The binder, an antibody Fv, covered a loop-rich surface of an actinomycete response regulatory domain-containing protein, along with the neighbouring strand edges and helix ends. Nothing was tested at the bench: all structures and effects on binding were computed.

Target sequence: MKDATELIKALTGLAWPLMAGVALWRLFPLIKEIVRSRGFTIKVGEAELSVQEVSESLIRTTADLQGRLASVRAPAATRVLDSVLWVDDRPENNATEVAQLRALGVEVTLAKSTDEALRALARPNRPFDAVISDMSRWERTRPNRTAGLDLIRELRAQDDPIPVFIFATARALALREEITNAGGTGVVGSSTELFQLLRGVGEFPTQRA

Starting heavy and light chains, each numbered sequentially: VH: QVQLVQSGAEVKKPGASVKVSCKASGYIFTVHSLHWVRQAPGQGLEYMGWIRPRNGRTNYAQKFQGRVTMTRDTSISTVYMEVRRLRSDDTAVYYCATNNDDDEVWGQGTLVTVSS VL: DIVMTQSPSSLSASVGDRVTITCRASQNTSRYMHWYQHEPGKAPKLLIYAAAVLEGGVTSRFSGSGSGTDFTLTISTLQPEDFATYYCLQSRSYPETFGGGTKVDIK

The two are predicted to dock like this:
Amino acid sequence: MKDATELIKALTGLAWPLMAGVALWRLFPLIKEIVRSRGFTIKVGEAELSVQEVSESLIRTTADLQGRLASVRAPAATRVLDSVLWVDDRPENNATEVAQLRALGVEVTLAKSTDEALRALARPNRPFDAVISDMSRWERTRPNRTAGLDLIRELRAQDDPIPVFIFATARALALREEITNAGGTGVVGSSTELFQLLRGVGEFPTQRA
Amino acid sequence: QVQLVQSGAEVKKPGASVKVSCKASGYIFTVHSLHWVRQAPGQGLEYMGWIRPRNGRTNYAQKFQGRVTMTRDTSISTVYMEVRRLRSDDTAVYYCATNNDDDEVWGQGTLVTVSS
Amino acid sequence: DIVMTQSPSSLSASVGDRVTITCRASQNTSRYMHWYQHEPGKAPKLLIYAAAVLEGGVTSRFSGSGSGTDFTLTISTLQPEDFATYYCLQSRSYPETFGGGTKVDIK
């Protein structure tokens, strides 16, 4: 009798954290969608703050930190990084990094395929200072596991020396030697490393004195 | 649909300045750079430079460095191009241009005449 | 700056003629060379980019070829609306530079 009562109390004490965890897990997709909608407003005390305004402030703050960290160990650049082409069949995967680059004053153009990227690079009046690409893309409804490498090879076949950085996870790291031999400029698996490599192309516009 | 609309023709004296506007519509103004090109009477096309509306950064061809200033007002989606210390050889039609998705779009041109 | 030299500076042709215009760059431009049509009183119009890629909405009478330093624009069967001045433009090296133009006049 006494042991059963204590067991019930213990189980009740665990129910709240578990229900909270399940609720948060079930609500995460909805919270993510609300944040993306940019119409959500949070009231804090007597102040009213837009979720959009908070998100934009956080992006600007983290972008400034990202740029400062990338610059700590970089030599003085002779030019500015003004424009990048970012190639990824799922551009939403890079939304934070894209927002941070834009907050640093870098123009970011998105392409969803190797063909789109090659067309964008070839057009007049669209100067790019660097290309960022994933390694694997779905193209024409098929997986291409070497899409980033194909892009590099095509550009180097045209004698185009534009810096190309592969931004991907373990797959890209496993192919670093092949990427370098094809003429890739760098391979990274994290946004911090990406920003360090980009800083090697030029200073971020908002951080030039 | 993407459109660039420029200000009207101007007549100026040597030594004055001129400011030509280029108003964009039909796309997100801050996404693409705007470029300026001019053509003097009887001459070919001449590239002048570009501006990035997002941050206001500019790059001018060497010939125009020091005399040309490009600015923007993002609240009205407009870029301005100013040429200072005008000379008679600055008489030209001035064009703004941008590339959107799959198209290159030009303004209608602005004739600037410099005469004494 | 990369100097673009167009040839000829002008030509006279009749409707139905095949017209060929050349452009030579002072430095390697790879395929970052483009062709524009410019009619008096209108804005320039991009015809061909990346040496040979036809811009959307441009008639297939126009074609381009070449790479590196030597480029050619061809109009297969000249039409009345094709009497204009044509410019090459390189975008490999800043600043972008135009050729001197080729005026195509009616014979």

At the start, the target's R123–R126 loop lay between the two chains, with N125 hydrogen-bonded to both. Heavy CDR-H2 faced target D82, R102, G105 and E107, while light CDR-L1 and CDR-L3 reached target Q158–D160. The best design so far, initially this one, served as the template for each variant.

## Variant 1

Heavy R52→F / light R92→E had a strongly negative predicted effect, leaving no reliable pose. Heavy R52 had formed a salt bridge with target E107, and light R92 a hydrogen bond to the target D159 backbone. Both substitutions removed positive charge beside acidic residues, a plausible cost in either place.

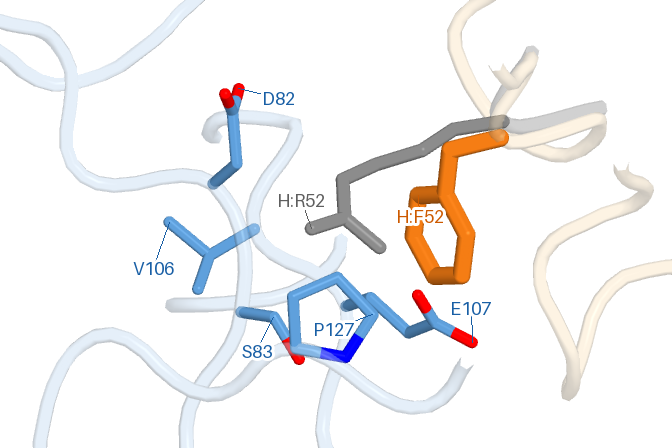
Heavy R52→F overlaid on the template pose near target D82 and E107, with the old side chain gray, the new one orange and target residues blue. These views use one predicted model apiece and draw its polar contacts as dashes; the text goes by what most predictions agree on, which may be fewer bonds.

## Variant 2

With light H34→Y / light E96→G, the modelled interface deteriorated severely. Light H34 had rested against target R123 and P124, and light E96 had hydrogen-bonded to the target N125 backbone. The variant could not be placed with confidence; tyrosine may have crowded the loop, or glycine left it unsupported.

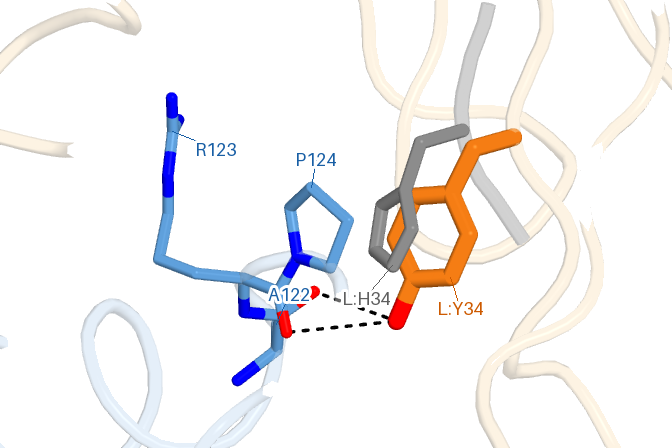
Light H34→Y with target A122, R123 and P124.

## Variant 3

Heavy D101→E / light R31→Y left predicted binding about the same. Light Y31 lay against target A122 and Q158, where arginine had only grazed Q158, while heavy E101 kept no steady contact. Heavy R52 traded its salt bridge with target E107 for one with D129, so gains and losses may have cancelled. The template was kept.

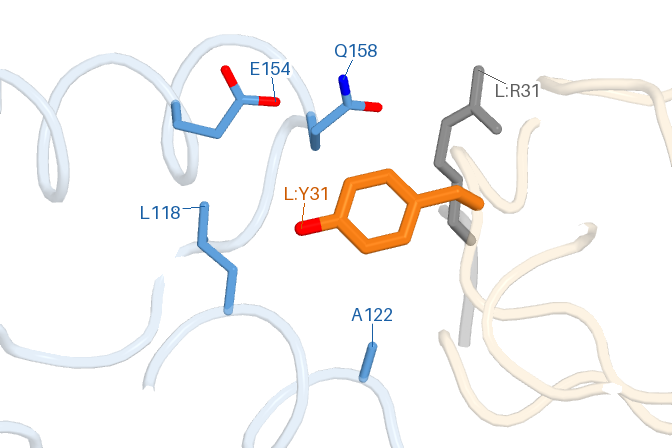
Light R31→Y with target L118, A122, E154 and Q158.

## Variant 4

Predicted binding was much weaker with light Y49→W / light S91→N. Framework residue light Y49 had covered target A122 and R123, and light S91 had skimmed R123 and P124. Both replacements added bulk beside the same loop, but without a dependable pose the cause stayed unclear.

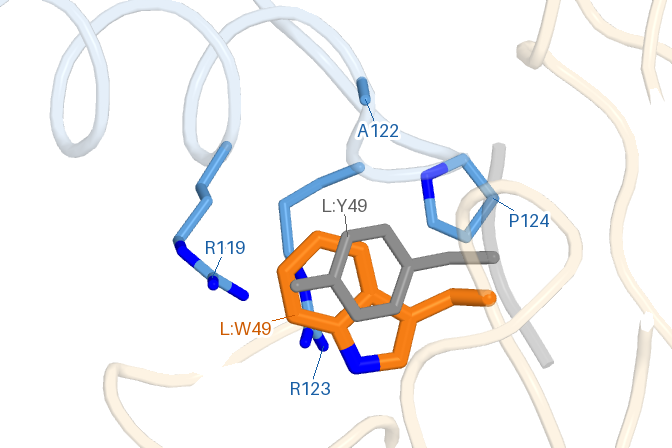
Light Y49→W with target R119, A122, R123 and P124.

## Variant 5

Heavy R57→Y / heavy D101→Q had a neutral predicted effect and was not kept. Heavy Y57 gave up arginine's salt bridge with target D82 and leaned on P205 and R208, while heavy Q101 reached target T109. The new packing perhaps offset the lost bridge and the hydrogen bonds lost to the target E107 and N125 backbone region.

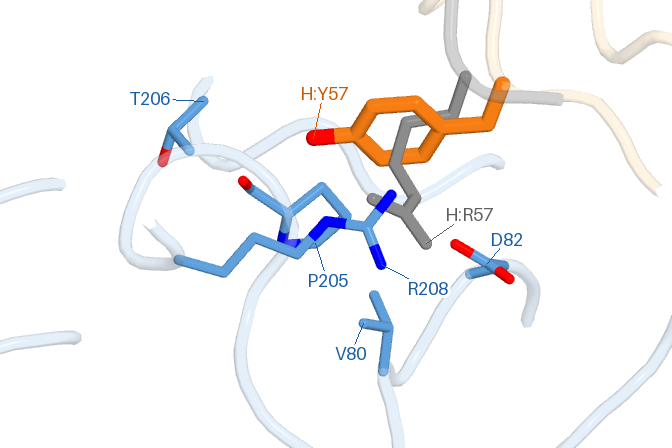
Heavy R57→Y with target V80, D82, P205 and R208.

## Variant 6

The modelled interface deteriorated sharply under heavy R54→W / light H34→I, and no credible pose emerged. Heavy R54 had sat against the like-charged target R102, so removing its charge might have helped. Tryptophan may have been too large, or branched isoleucine a poor substitute for the light H34 ring against target P124.

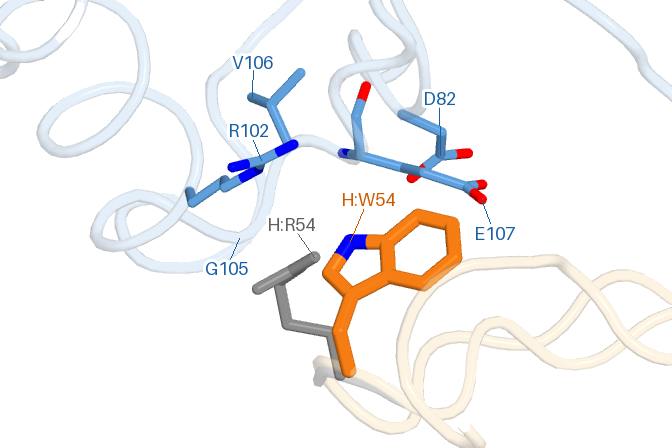
Heavy R54→W overlaid on the template pose near target R102, G105, V106 and E107.

## Variant 7

Heavy N55→S / light E96→Q gave stronger predicted binding and became the template. Heavy S55 hydrogen-bonded to target D82, whereas asparagine had bonded to the G105 backbone. Light Q96 only brushed target N125, losing glutamate's hydrogen bond. A hydroxyl suits a carboxylate, and a neutral amide may be easier to bury than an acid, but neither substitution was tried alone.

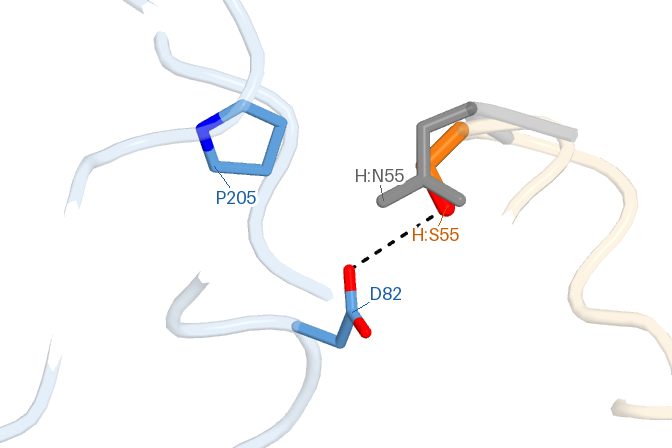
Heavy N55→S near target D82 and P205, with the old binder overlaid on the new pose.

## Variant 8

For heavy R57→H / light S91→V, the predicted effect was strongly negative, with no trustworthy placement. In the new template, heavy R57 had bridged target D82 and D129, which a shorter, mostly neutral histidine could hardly do. Yet tyrosine had been tolerated there earlier, so branched light V91 beside target P124 was also suspect.

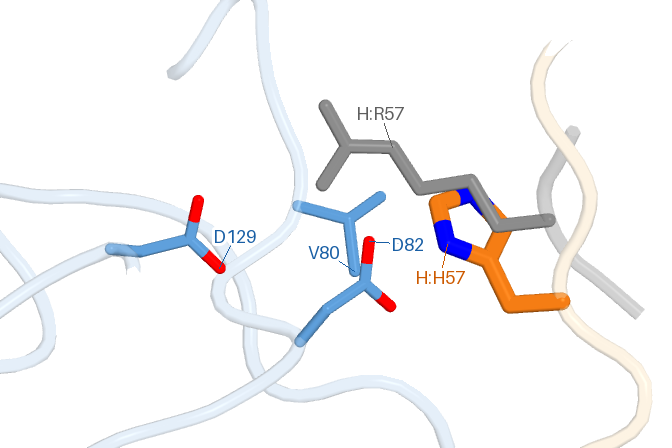
Heavy R57→H with target V80, D82 and D129.

## Variant 9

Light Y49→W / light L89→F made no appreciable difference to predicted binding, and the template stood. Light W49 extended its cover from target R123 to R119 and A122, and light F89 pressed on target P124 and N125, which leucine had hardly reached. Tolerance of tryptophan here pointed to light S91→N as the problem in variant 4, although the templates differed.

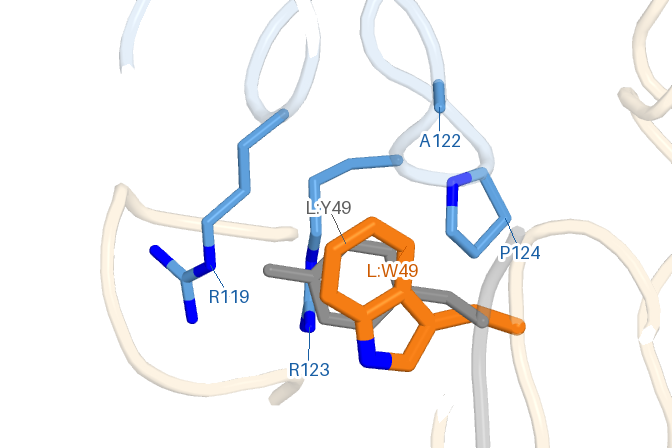
Light Y49→W with target R119, A122, R123 and P124.

## Variant 10

Predicted binding was weaker after heavy E104→L / light R92→D. Heavy position 104 stayed at the fringe of target R123 and N125, now without a polar group. Light D92 lost the hydrogen bond to the target D159 backbone and found no lasting partner. As in variant 1, an acid there may have been repelled by target D159 and D160.

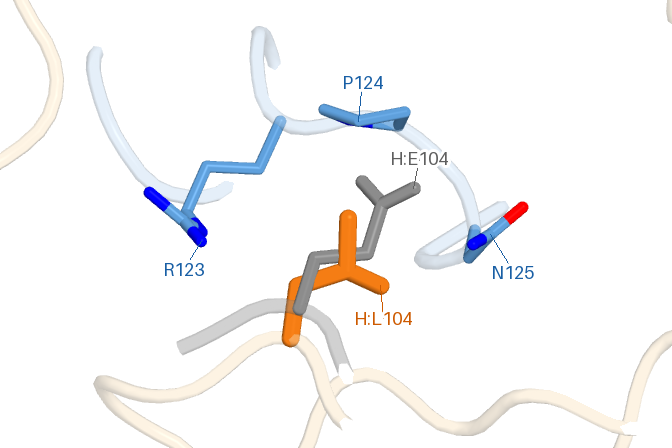
Heavy E104→L with target R123, P124 and N125.

## Variant 11

Under heavy S55→Y / heavy D103→S, the modelled interface held level, so neither was carried forward. Heavy Y55 exchanged the hydrogen bond to target D82 for packing against G105 and P205, apparently an even trade. Heavy position 103 only grazed target R123 with either side chain.

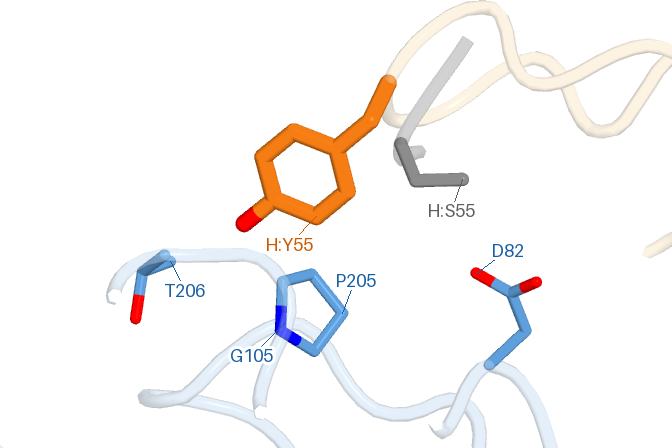
Heavy S55→Y with target D82, G105 and P205.

## Variant 12

Heavy V31→D / heavy N99→D improved the modelled interface greatly and became the template. Heavy D99 turned asparagine's hydrogen bond with target R123 into a salt bridge and nestled against N125 and R126, while heavy E104 regained its hydrogen bond to N125. Heavy D31 made only glancing contact with target R102 and E107. An acid between the loop's arginines was the likelier cause, though it was not isolated.

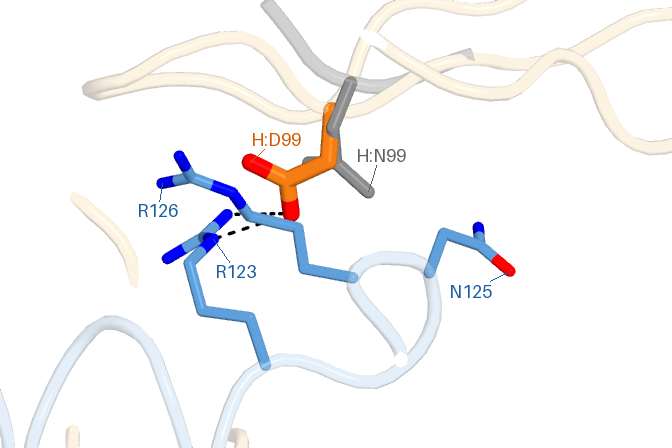
Heavy N99→D with target R123, N125 and R126.

## Variant 13

Heavy D102→Q / light S91→Y made predicted binding far weaker. Heavy position 102 remained marginal to target R123. Light Y91 kept serine's contact with target P124 and added a hydrogen bond to the A122 backbone, but the pose shifted and heavy R54 came away from target R102 and G105. The larger ring may have levered the antibody out of position.

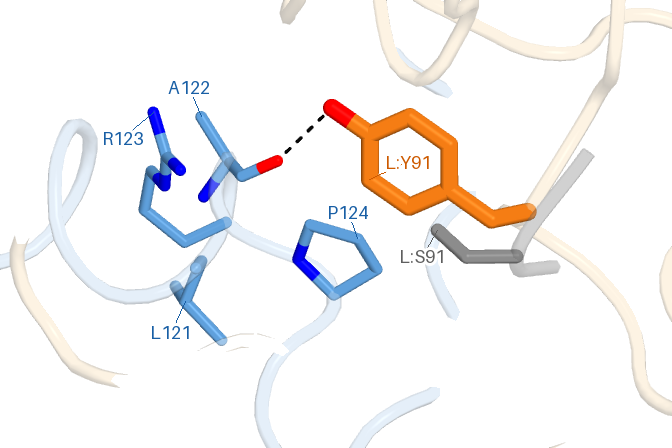
Light S91→Y with target L121, A122, R123 and P124.

## Variant 14

The predicted effect of heavy R54→L / light Y32→K was positive, and both entered the template. Heavy L54 retained contact with target R102, G105 and E107, added V106, and removed the like charge beside R102. Light K32 gave up tyrosine's packing on target A122 but replaced its hydrogen bond to D160 with a salt bridge. Better charge matching at either site could explain the gain.

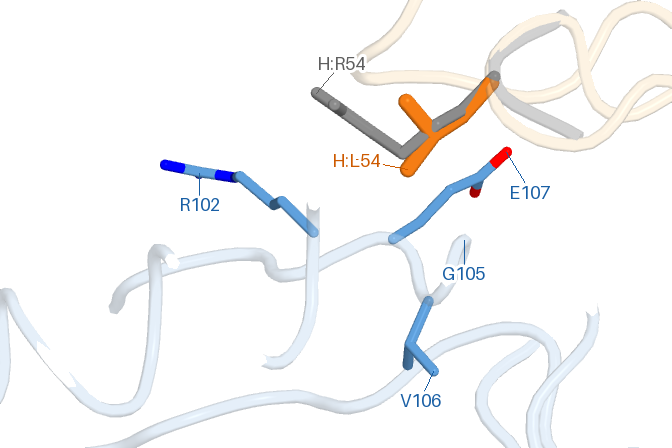
Heavy R54→L with target R102, G105, V106 and E107.

## Variant 15

With heavy S33→D / light N28→F, predicted binding became much weaker. Heavy D33 put a negative charge beside target E107, which serine had lightly touched, and heavy H35 and R52 lost their contacts with target P127. Light F28 settled against target D159, where asparagine had made little contact. Repulsion at E107 seemed the more probable cause.

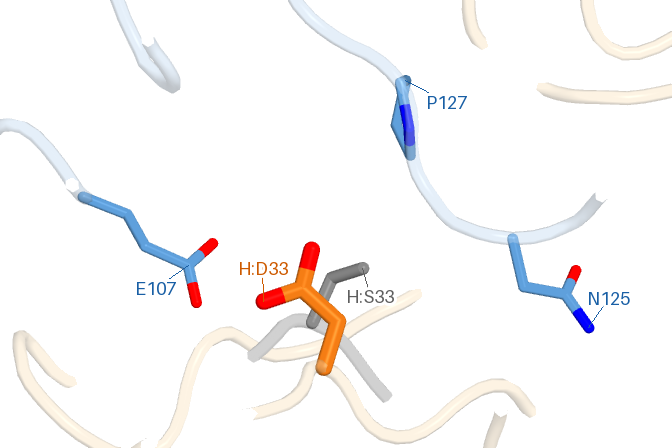
Heavy S33→D with target E107, N125 and P127.

## Variant 16

Heavy L54→T / light Y49→M caused a large deterioration of the modelled interface. Heavy T54 touched only target G105, abandoning R102, V106 and E107. Light M49 held target R123 but lost A122. Both replacements covered less surface, which probably accounted for the loss.

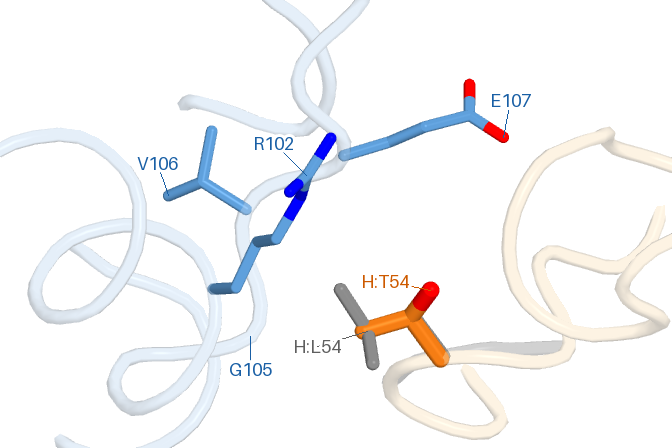
Heavy L54→T with target R102, G105, V106 and E107.

## The resulting design

Variant 14 was the best overall, with a confidently modelled interface and far stronger predicted binding than the start. It carried heavy V31→D / R54→L / N55→S / N99→D and light Y32→K / E96→Q.

Final sequences: VH: QVQLVQSGAEVKKPGASVKVSCKASGYIFTDHSLHWVRQAPGQGLEYMGWIRPLSGRTNYAQKFQGRVTMTRDTSISTVYMEVRRLRSDDTAVYYCATDNDDDEVWGQGTLVTVSS VL: DIVMTQSPSSLSASVGDRVTITCRASQNTSRKMHWYQHEPGKAPKLLIYAAAVLEGGVTSRFSGSGSGTDFTLTISTLQPEDFATYYCLQSRSYPQTFGGGTKVDIK

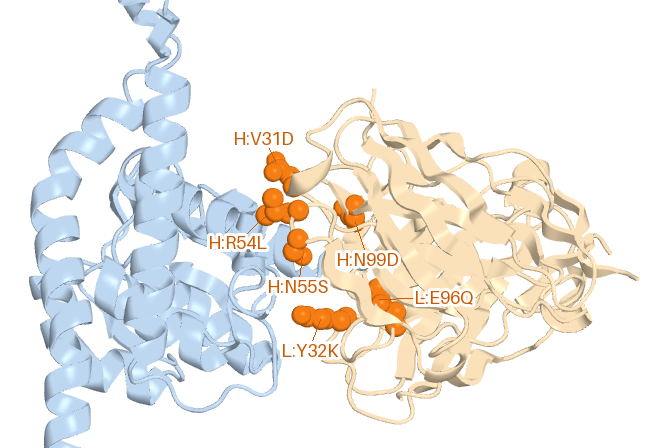
The whole final complex, with the target pale blue, the binder pale orange and side chains that differ from the start as orange spheres.

Although every substitution was tried in a pair, the predictions favored a close, charge-matched fit around the target's R123–R126 loop. Acids at heavy 99 and light 55 paired with target R123, and polar heavy H35, heavy E104 and light Q96 hydrogen-bonded to N125. Light H34, L46 and a small S91 cradled target P124, while an aromatic at light 49 covered A122 and R123.

On the flanks, the predictions favored positive charge facing the target's acids: heavy R52 at D82 and E107, heavy R57 at D82, and light K32 at D160. A medium-sized hydrophobic residue, leucine, suited heavy 54 against target R102–E107. Heavy 55 and 57 also accepted tyrosine, and heavy 101 and 103 appeared permissive.

The predictions disfavored variants that enlarged light S91, replaced light H34, shortened heavy L54, or placed acids at heavy 33 or light 92 near the target's own. Extra packing alone did not ensure stronger predicted binding.